The target was a zinc-responsive transcriptional regulator from Pirellulaceae.

Target sequence: MSVDERQAKPRFIDMLRVGEAADFLGVCKETLRNWDRSGKLVPKRNPVTGYRYYKQEDLERFFKKVVEERGDA

Starting nanobody, numbered sequentially along the chain: QVQLQESGGGLVQPGGSLRLSCAASGSSFSPYNMGWYRQTPGNQRELVATITSFGRTFYADSLKGRFTISRENAENTVYLQMNSLKPEDTAIYYCKYFRLEIFGPDEDYWGQGTQVTVSS

A model of the two together, with the target as the first chain:
């Protein structure tokens, strides 16, 4: 059994890569990259690959905050 | 531009059910979000539920379990199934179409609303 990405402890079990996170929020992947660069929504990075990972609860919290702030237009 | 048409509202007894529909027409952007908000006189519109073009759903905490948002496969139509309705659910229900990365009221599209009345 490999102890790499799959078994490498639970640190990635509940996390979404940029594509999955984009689907979760209903945005393009490039929007997430721009938000990372601007500090608006900053992911965790795999220190070896550099890939962006997002906690689902952080995405949910972010979505609720934005939707609630723009709810009555 | 996007046009939204809500339907399915009406009068229903407490404990009853209704299914609201919202069809989006015109140019649509992908990815996007659609959802339902509701409003009583003198109050701000409050979130009920949203769904992304990929099917991810979000609900107001107080309504989770009674209301279910869904979409047709490959369609710009969303539904709100409302079960176990209570008099406090009486409101105008508005469909909304928006993209999360675009901020500002001029970029949000709202339907004209459909009345839901829950009374004995």
């Amino acid at each position: 059994m490999s102890v790499d990405e799959r078994q490498a402890k639970p640190r990635f079990i509940d996390m979404l890569r940029v594509g999955e996170a984009a689907d979760f929020l209903g945005v393009c992947k490039e929007t997430l990259r721009n938000w990372d660069r601007s500090g608006k929504l900053v992911p965790k990075r795999n220190p070896v690959t550099g890939y962006r990972y997002y906690k689902q609860e952080d995405l949910e919290r972010f979505f609720k905050k934005v939707v609630e702030e723009r709810g009555d237009a | 531009q996007v046009q939204l048409q809500e339907s399915g509202g009406g009068l229903v007894q407490p404990g009853g059910s209704l299914r609201l529909s919202c069809a989006a027409s015109g140019s649509s952007f992908s990815p996007y979000n659609m959802g339902w908000y509701r409003q009583t006189p003198g109050n701000q519109r409050e979130l009920v539920a949203t769904i992304t073009s990929f099917g991810r759903t979000f609900y107001a905490d107080s309504l989770k379990g009674r209301f279910t948002i869904s979409r047709e496969n490959a369609e710009n139509t969303v539904y709100l199934q409302m079960n176990s309705l209570k008099p406090e659910d009486t409101a105008i229900y508005y469909c909304k179409y928006f993209r999360l990365e675009i901020f500002g009221p001029d970029e949000d599209y709202w339907g004209q609303g459909t009345q839901v009345t829950v009374s004995s």

All structures and changes in binding described here were computed rather than measured.

The first variant was R56Y+I102L. Binder R56, in CDR2, had rested against target F24, and I102, in CDR3, had made a backbone hydrogen bond to target R70. Against the starting design, the variant won on predicted affinity and became the incumbent. L102 kept the hydrogen bond, while Y56 reached target D23 as well as F24. An aromatic ring may suit that surface, although this comparison could not separate the two mutations.

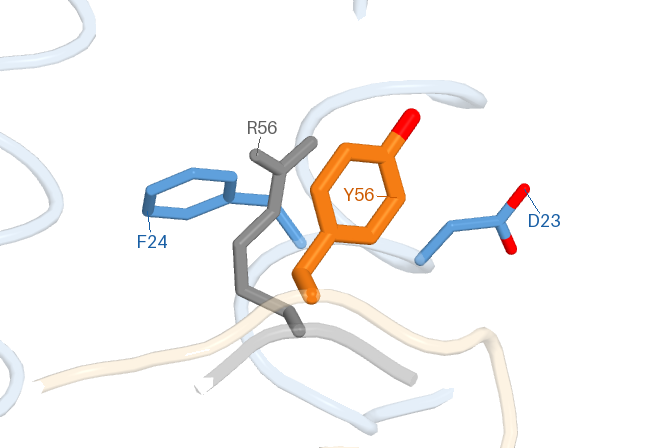
R56Y beside target D23 and F24, with the old side chain in gray, the new one in orange and target residues in blue. These views use one predicted model apiece and draw its polar contacts as dashes; the text counts only contacts that most of the models share.

T50E altered a CDR2 threonine that lay against target F63. The predicted effect was weaker binding. The complex could not be modelled reliably, but burying a carboxylate beside a phenyl ring would probably be costly.

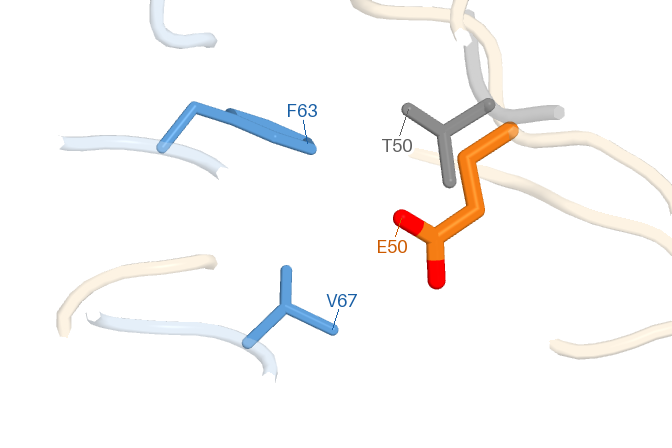
T50E with target F63 and V67.

K96Y replaced a CDR3 lysine that sat near the like charge of target R70 and formed a salt bridge with target D72. Compared with the incumbent, it was computed to be worse. No dependable structure emerged; losing the salt bridge may have outweighed any relief from repulsion.

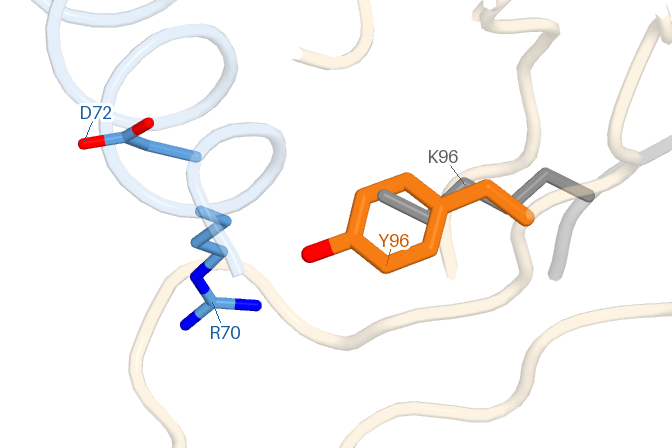
K96Y with target R70 and D72.

D108E lengthened a CDR3 aspartate that formed a salt bridge with target R70, close to the negative charge of target D72. With it, the binder's hold was expected to loosen. The binding mode was uncertain, but since the charge was unchanged, side-chain reach probably mattered.

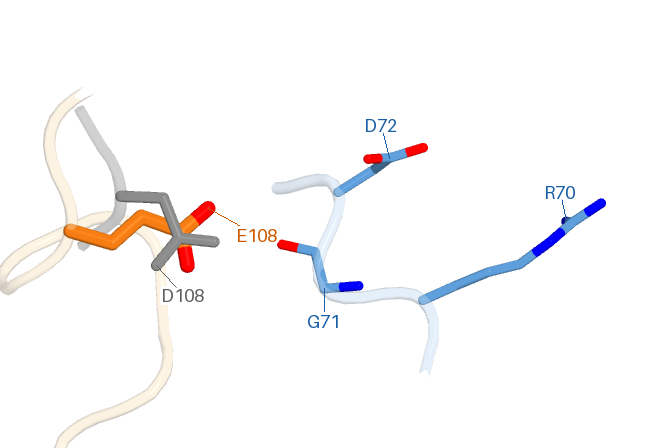
D108E with target R70, G71 and D72.

D108T instead made that partner of target R70 neutral. Against the incumbent, it lost on predicted affinity. Again the placement was unreliable. Together, the two substitutions suggested that the site needed both the charge and the short reach of aspartate.

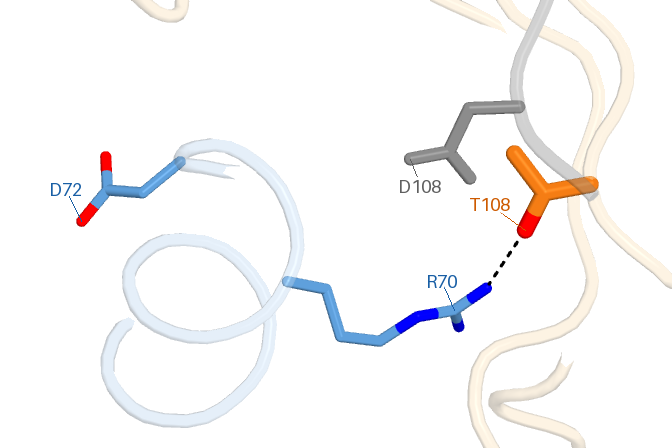
D108T with target R70 and D72.

Y59V changed a CDR2 tyrosine that only grazed target K64. The likely effect, by prediction, was weaker binding. No trustworthy pose was obtained, and so marginal a contact did not explain the loss.

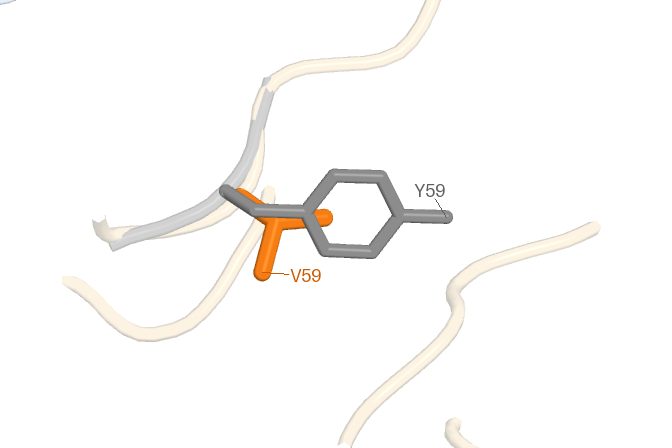
Y59V, with no target residue near enough to be drawn.

Y59R+L100W changed the same tyrosine along with a CDR3 leucine, which nestled among target L25, V27, F63 and V66 and made a backbone hydrogen bond to R70. The pair was computed to be far worse than the incumbent. The modelled arrangement was doubtful. Tryptophan may have overfilled the hydrophobic pocket, but the arginine could also have contributed.

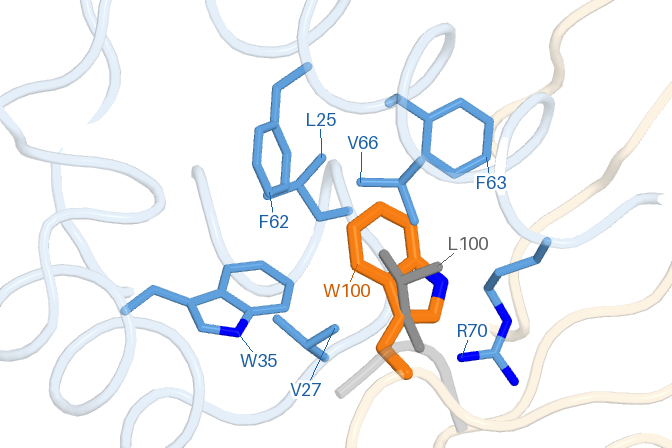
L100W among target L25, V27, W35, F62, F63, V66 and R70.

Y56R restored the original arginine where tyrosine touched target D23 and F24, leaving binder L102 in place. With this reversion, the hold on the target was predicted to slacken. R56 touched only F24, and binder N33 lost contact with target F63. This isolated a benefit of tyrosine, plausibly its broader packing surface.

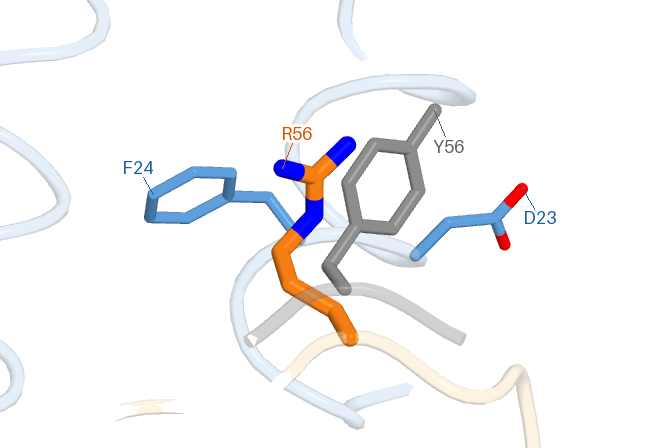
Y56R with target D23 and F24.

E101D shortened a CDR3 glutamate lying against target V27, T31 and W35. The variant beat the incumbent on predicted affinity and replaced it. D101 kept all those neighbors and added a hydrogen bond to T31, presumably because the shorter chain positioned its carboxylate better. Elsewhere, binder T52 left target G26 for F24 and F63, gaining a hydrogen bond to the F24 backbone, while binder N33 and T50 drew away from F63.

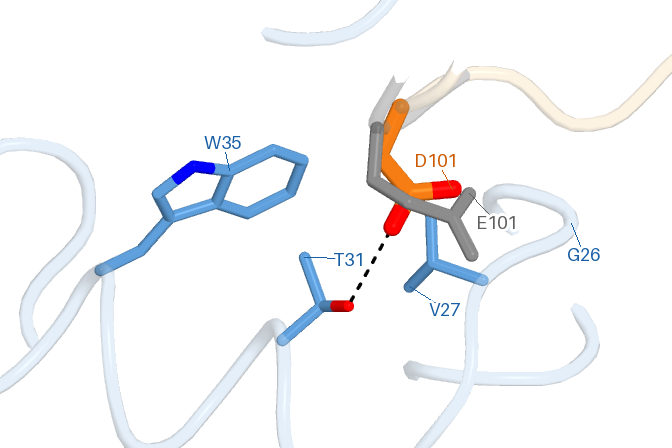
E101D with target G26, V27, T31 and W35.

L100I exchanged the leucine for its isomer. In the incumbent, binder L100 touched target L25, F63 and V66, and its backbone hydrogen-bonded to G26 and R70. The computed effect was a weakening of binding. I100 added contacts with target V27 and W35 but made neither hydrogen bond, and binder F54 lost target L16. Branching next to the backbone may have displaced the loop.

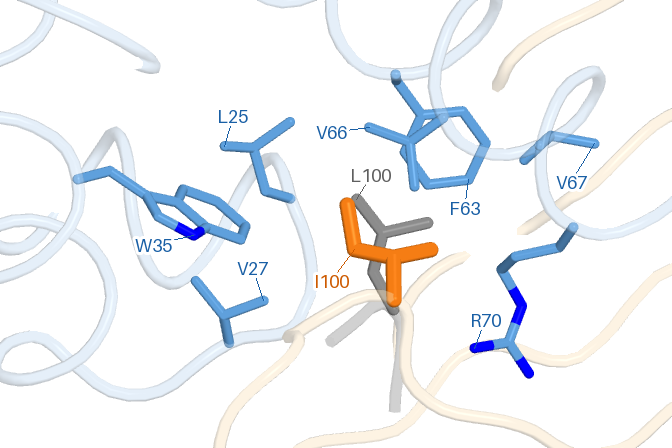
L100I among target L25, V27, W35, F63, V66, V67 and R70.

L100M offered the same pocket, lined by target L25, F63 and V66, a flexible, unbranched side chain. Relative to the incumbent, the prediction was far worse. M100 retained those contacts and reached target F62, yet the hydrogen bonds to G26 and R70 again disappeared, as did the contact of binder F54 with target L16. Leucine's shape apparently allowed side-chain packing and backbone bonding at once.

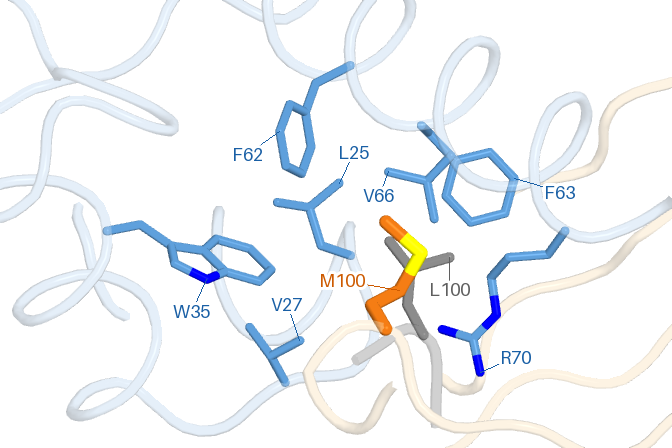
L100M among target L25, V27, W35, F62, F63, V66 and R70.

T50I returned to the CDR2 threonine, which by then only brushed target F63. With this mutation, the binder's grip was predicted to tighten greatly, and the variant became the incumbent. I50 settled against target F63 and V67, while binder P31 gained target G26 and C28, and binder R99 also reached C28. A larger nonpolar side chain probably filled a hydrophobic gap that threonine left open and glutamate suited poorly.

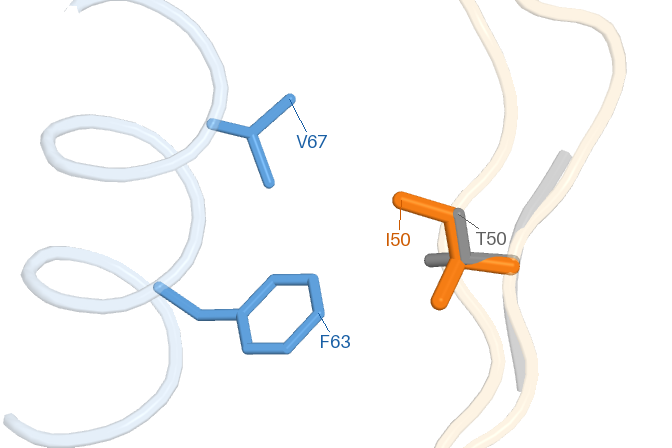
T50I with target F63 and V67.

F103R replaced a CDR3 phenylalanine that leaned on target R70. The variant roughly tied on predicted affinity, and the incumbent stayed. R103 kept the contact and hydrogen-bonded to the R70 backbone, while binder R99 gained a hydrogen bond to target T31. These gains may have been offset by placing two positive charges together.

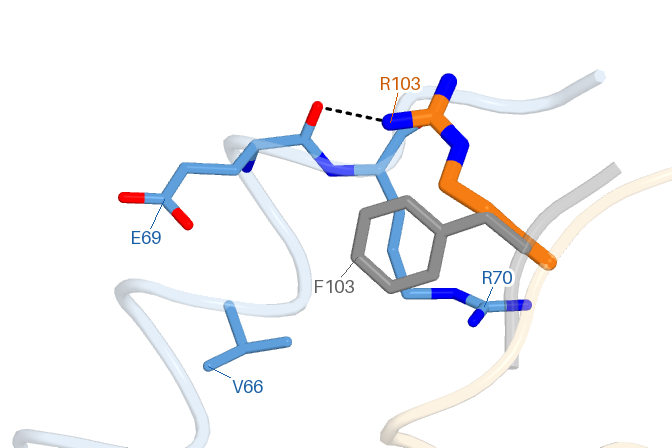
F103R with target V66, E69 and R70.

P31W+F58L altered a CDR1 proline touching target G26, V27 and C28, and a CDR2 phenylalanine touching target F63 and K64. The expected effect was much weaker binding. L58 retained both neighbors, but W31 found no stable contact, and binder N33 and T52 lost their hydrogen bonds to the backbone of target L25 and F24. Poor accommodation of tryptophan was a plausible cause, though neither mutation was tested alone.

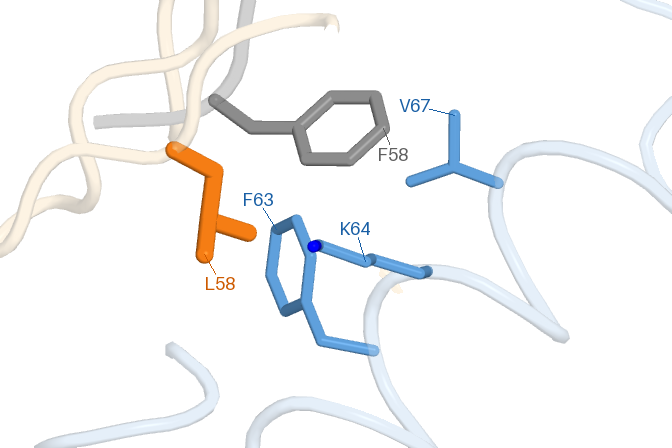
F58L with target F63, K64 and V67.

T52V+L100F changed two hydrogen-bonding positions. Binder T52 bonded to the backbone of target F24 and touched F24 and F63, while L100 filled its pocket and bonded to target G26 and R70. The pair was computed to be worse than the incumbent. The binder shifted: V52 met target V67, and F100 spread over V27, T31, F63, V66, V67 and R70, with a backbone hydrogen bond to T31. The former bonds at both positions vanished, and binder I50 left F63. Either the missing hydroxyl or the bulkier ring could have prompted the move.

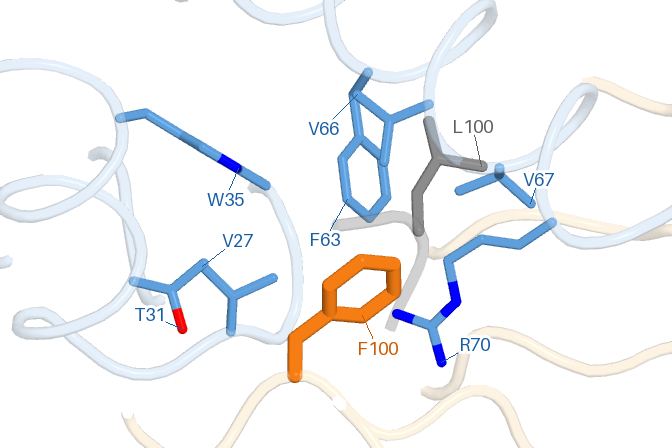
L100F among target V27, T31, W35, F63, V66, V67 and R70, with the old binder superposed on the new pose.

S53M+R99H replaced a CDR2 serine that hydrogen-bonded to the backbone of target D23, and a CDR3 arginine that touched target C28 and made a backbone hydrogen bond to R70. With both present, the hold was predicted to loosen sharply. H99 kept its hydrogen bond but lost C28, M53 made no persistent contact, and binder T52 let go of target F24. Disrupted CDR2 hydrogen bonding may have been responsible, but a contribution from histidine could not be excluded.

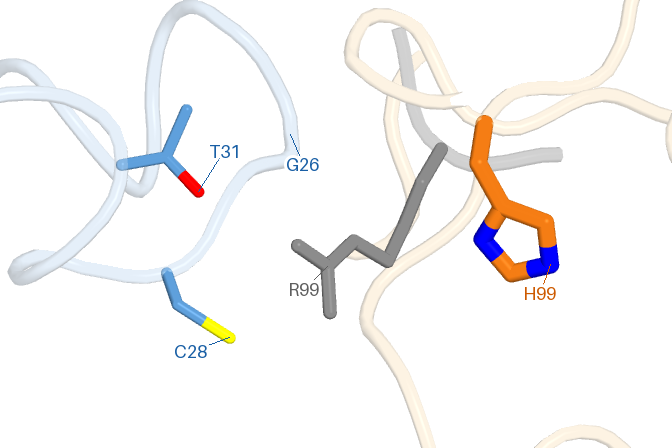
R99H with target G26, C28 and T31.

K96Y+F103I changed the binder lysine paired with target D72 and the phenylalanine resting on target R70. Against the incumbent, it lost on predicted affinity. Y96 hydrogen-bonded to R70 and I103 stayed against that residue, but the D72 salt bridge was gone, and binder P31 lost target C28. As with K96Y alone, the missing charge pair was a plausible explanation.

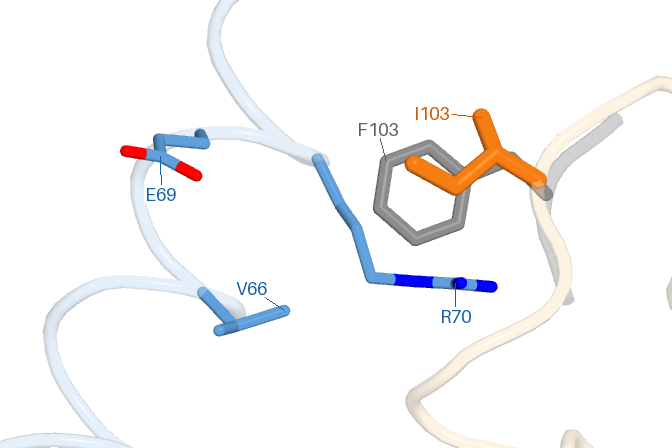
F103I with target V66, E69 and R70.

The best design carried T50I+R56Y+E101D+I102L. It was predicted to bind far better than the starting nanobody, with a confidently modelled interface.

Its sequence was: QVQLQESGGGLVQPGGSLRLSCAASGSSFSPYNMGWYRQTPGNQRELVAIITSFGYTFYADSLKGRFTISRENAENTVYLQMNSLKPEDTAIYYCKYFRLDLFGPDEDYWGQGTQVTVSS

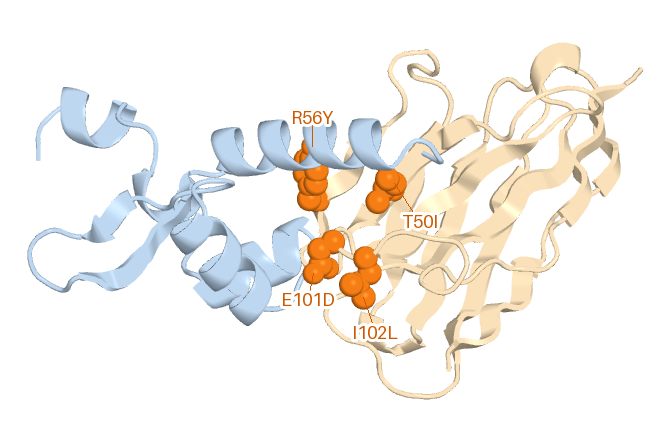
The final complex, with the target in pale blue, the binder in pale orange and the side chains that differ from the start as orange spheres.

The predictions favored a binder that covered the target's hydrophobic surface with closely fitting side chains: isoleucine at binder position 50 against target F63 and V67, tyrosine at 56 against F24, E60 and F63, and leucine at 100 among L25, F63 and V66. They also favored short polar partners, with binder D101 bonding to target T31, and binder N33, T52 and S53 bonding to the backbone of target D23 through L25. Binder K96 and D108 supplied complementary charges for target D72 and R70. Binder P31, Y59 and R99 were best retained, although the evidence for P31 and R99 came only from paired mutations, and L102 had no separately established benefit. The changes to avoid were an acid at binder position 50, a longer or neutral residue at 108, loss of the positive charge at 96, and substitutions at 100 that gained packing at the expense of backbone hydrogen bonds.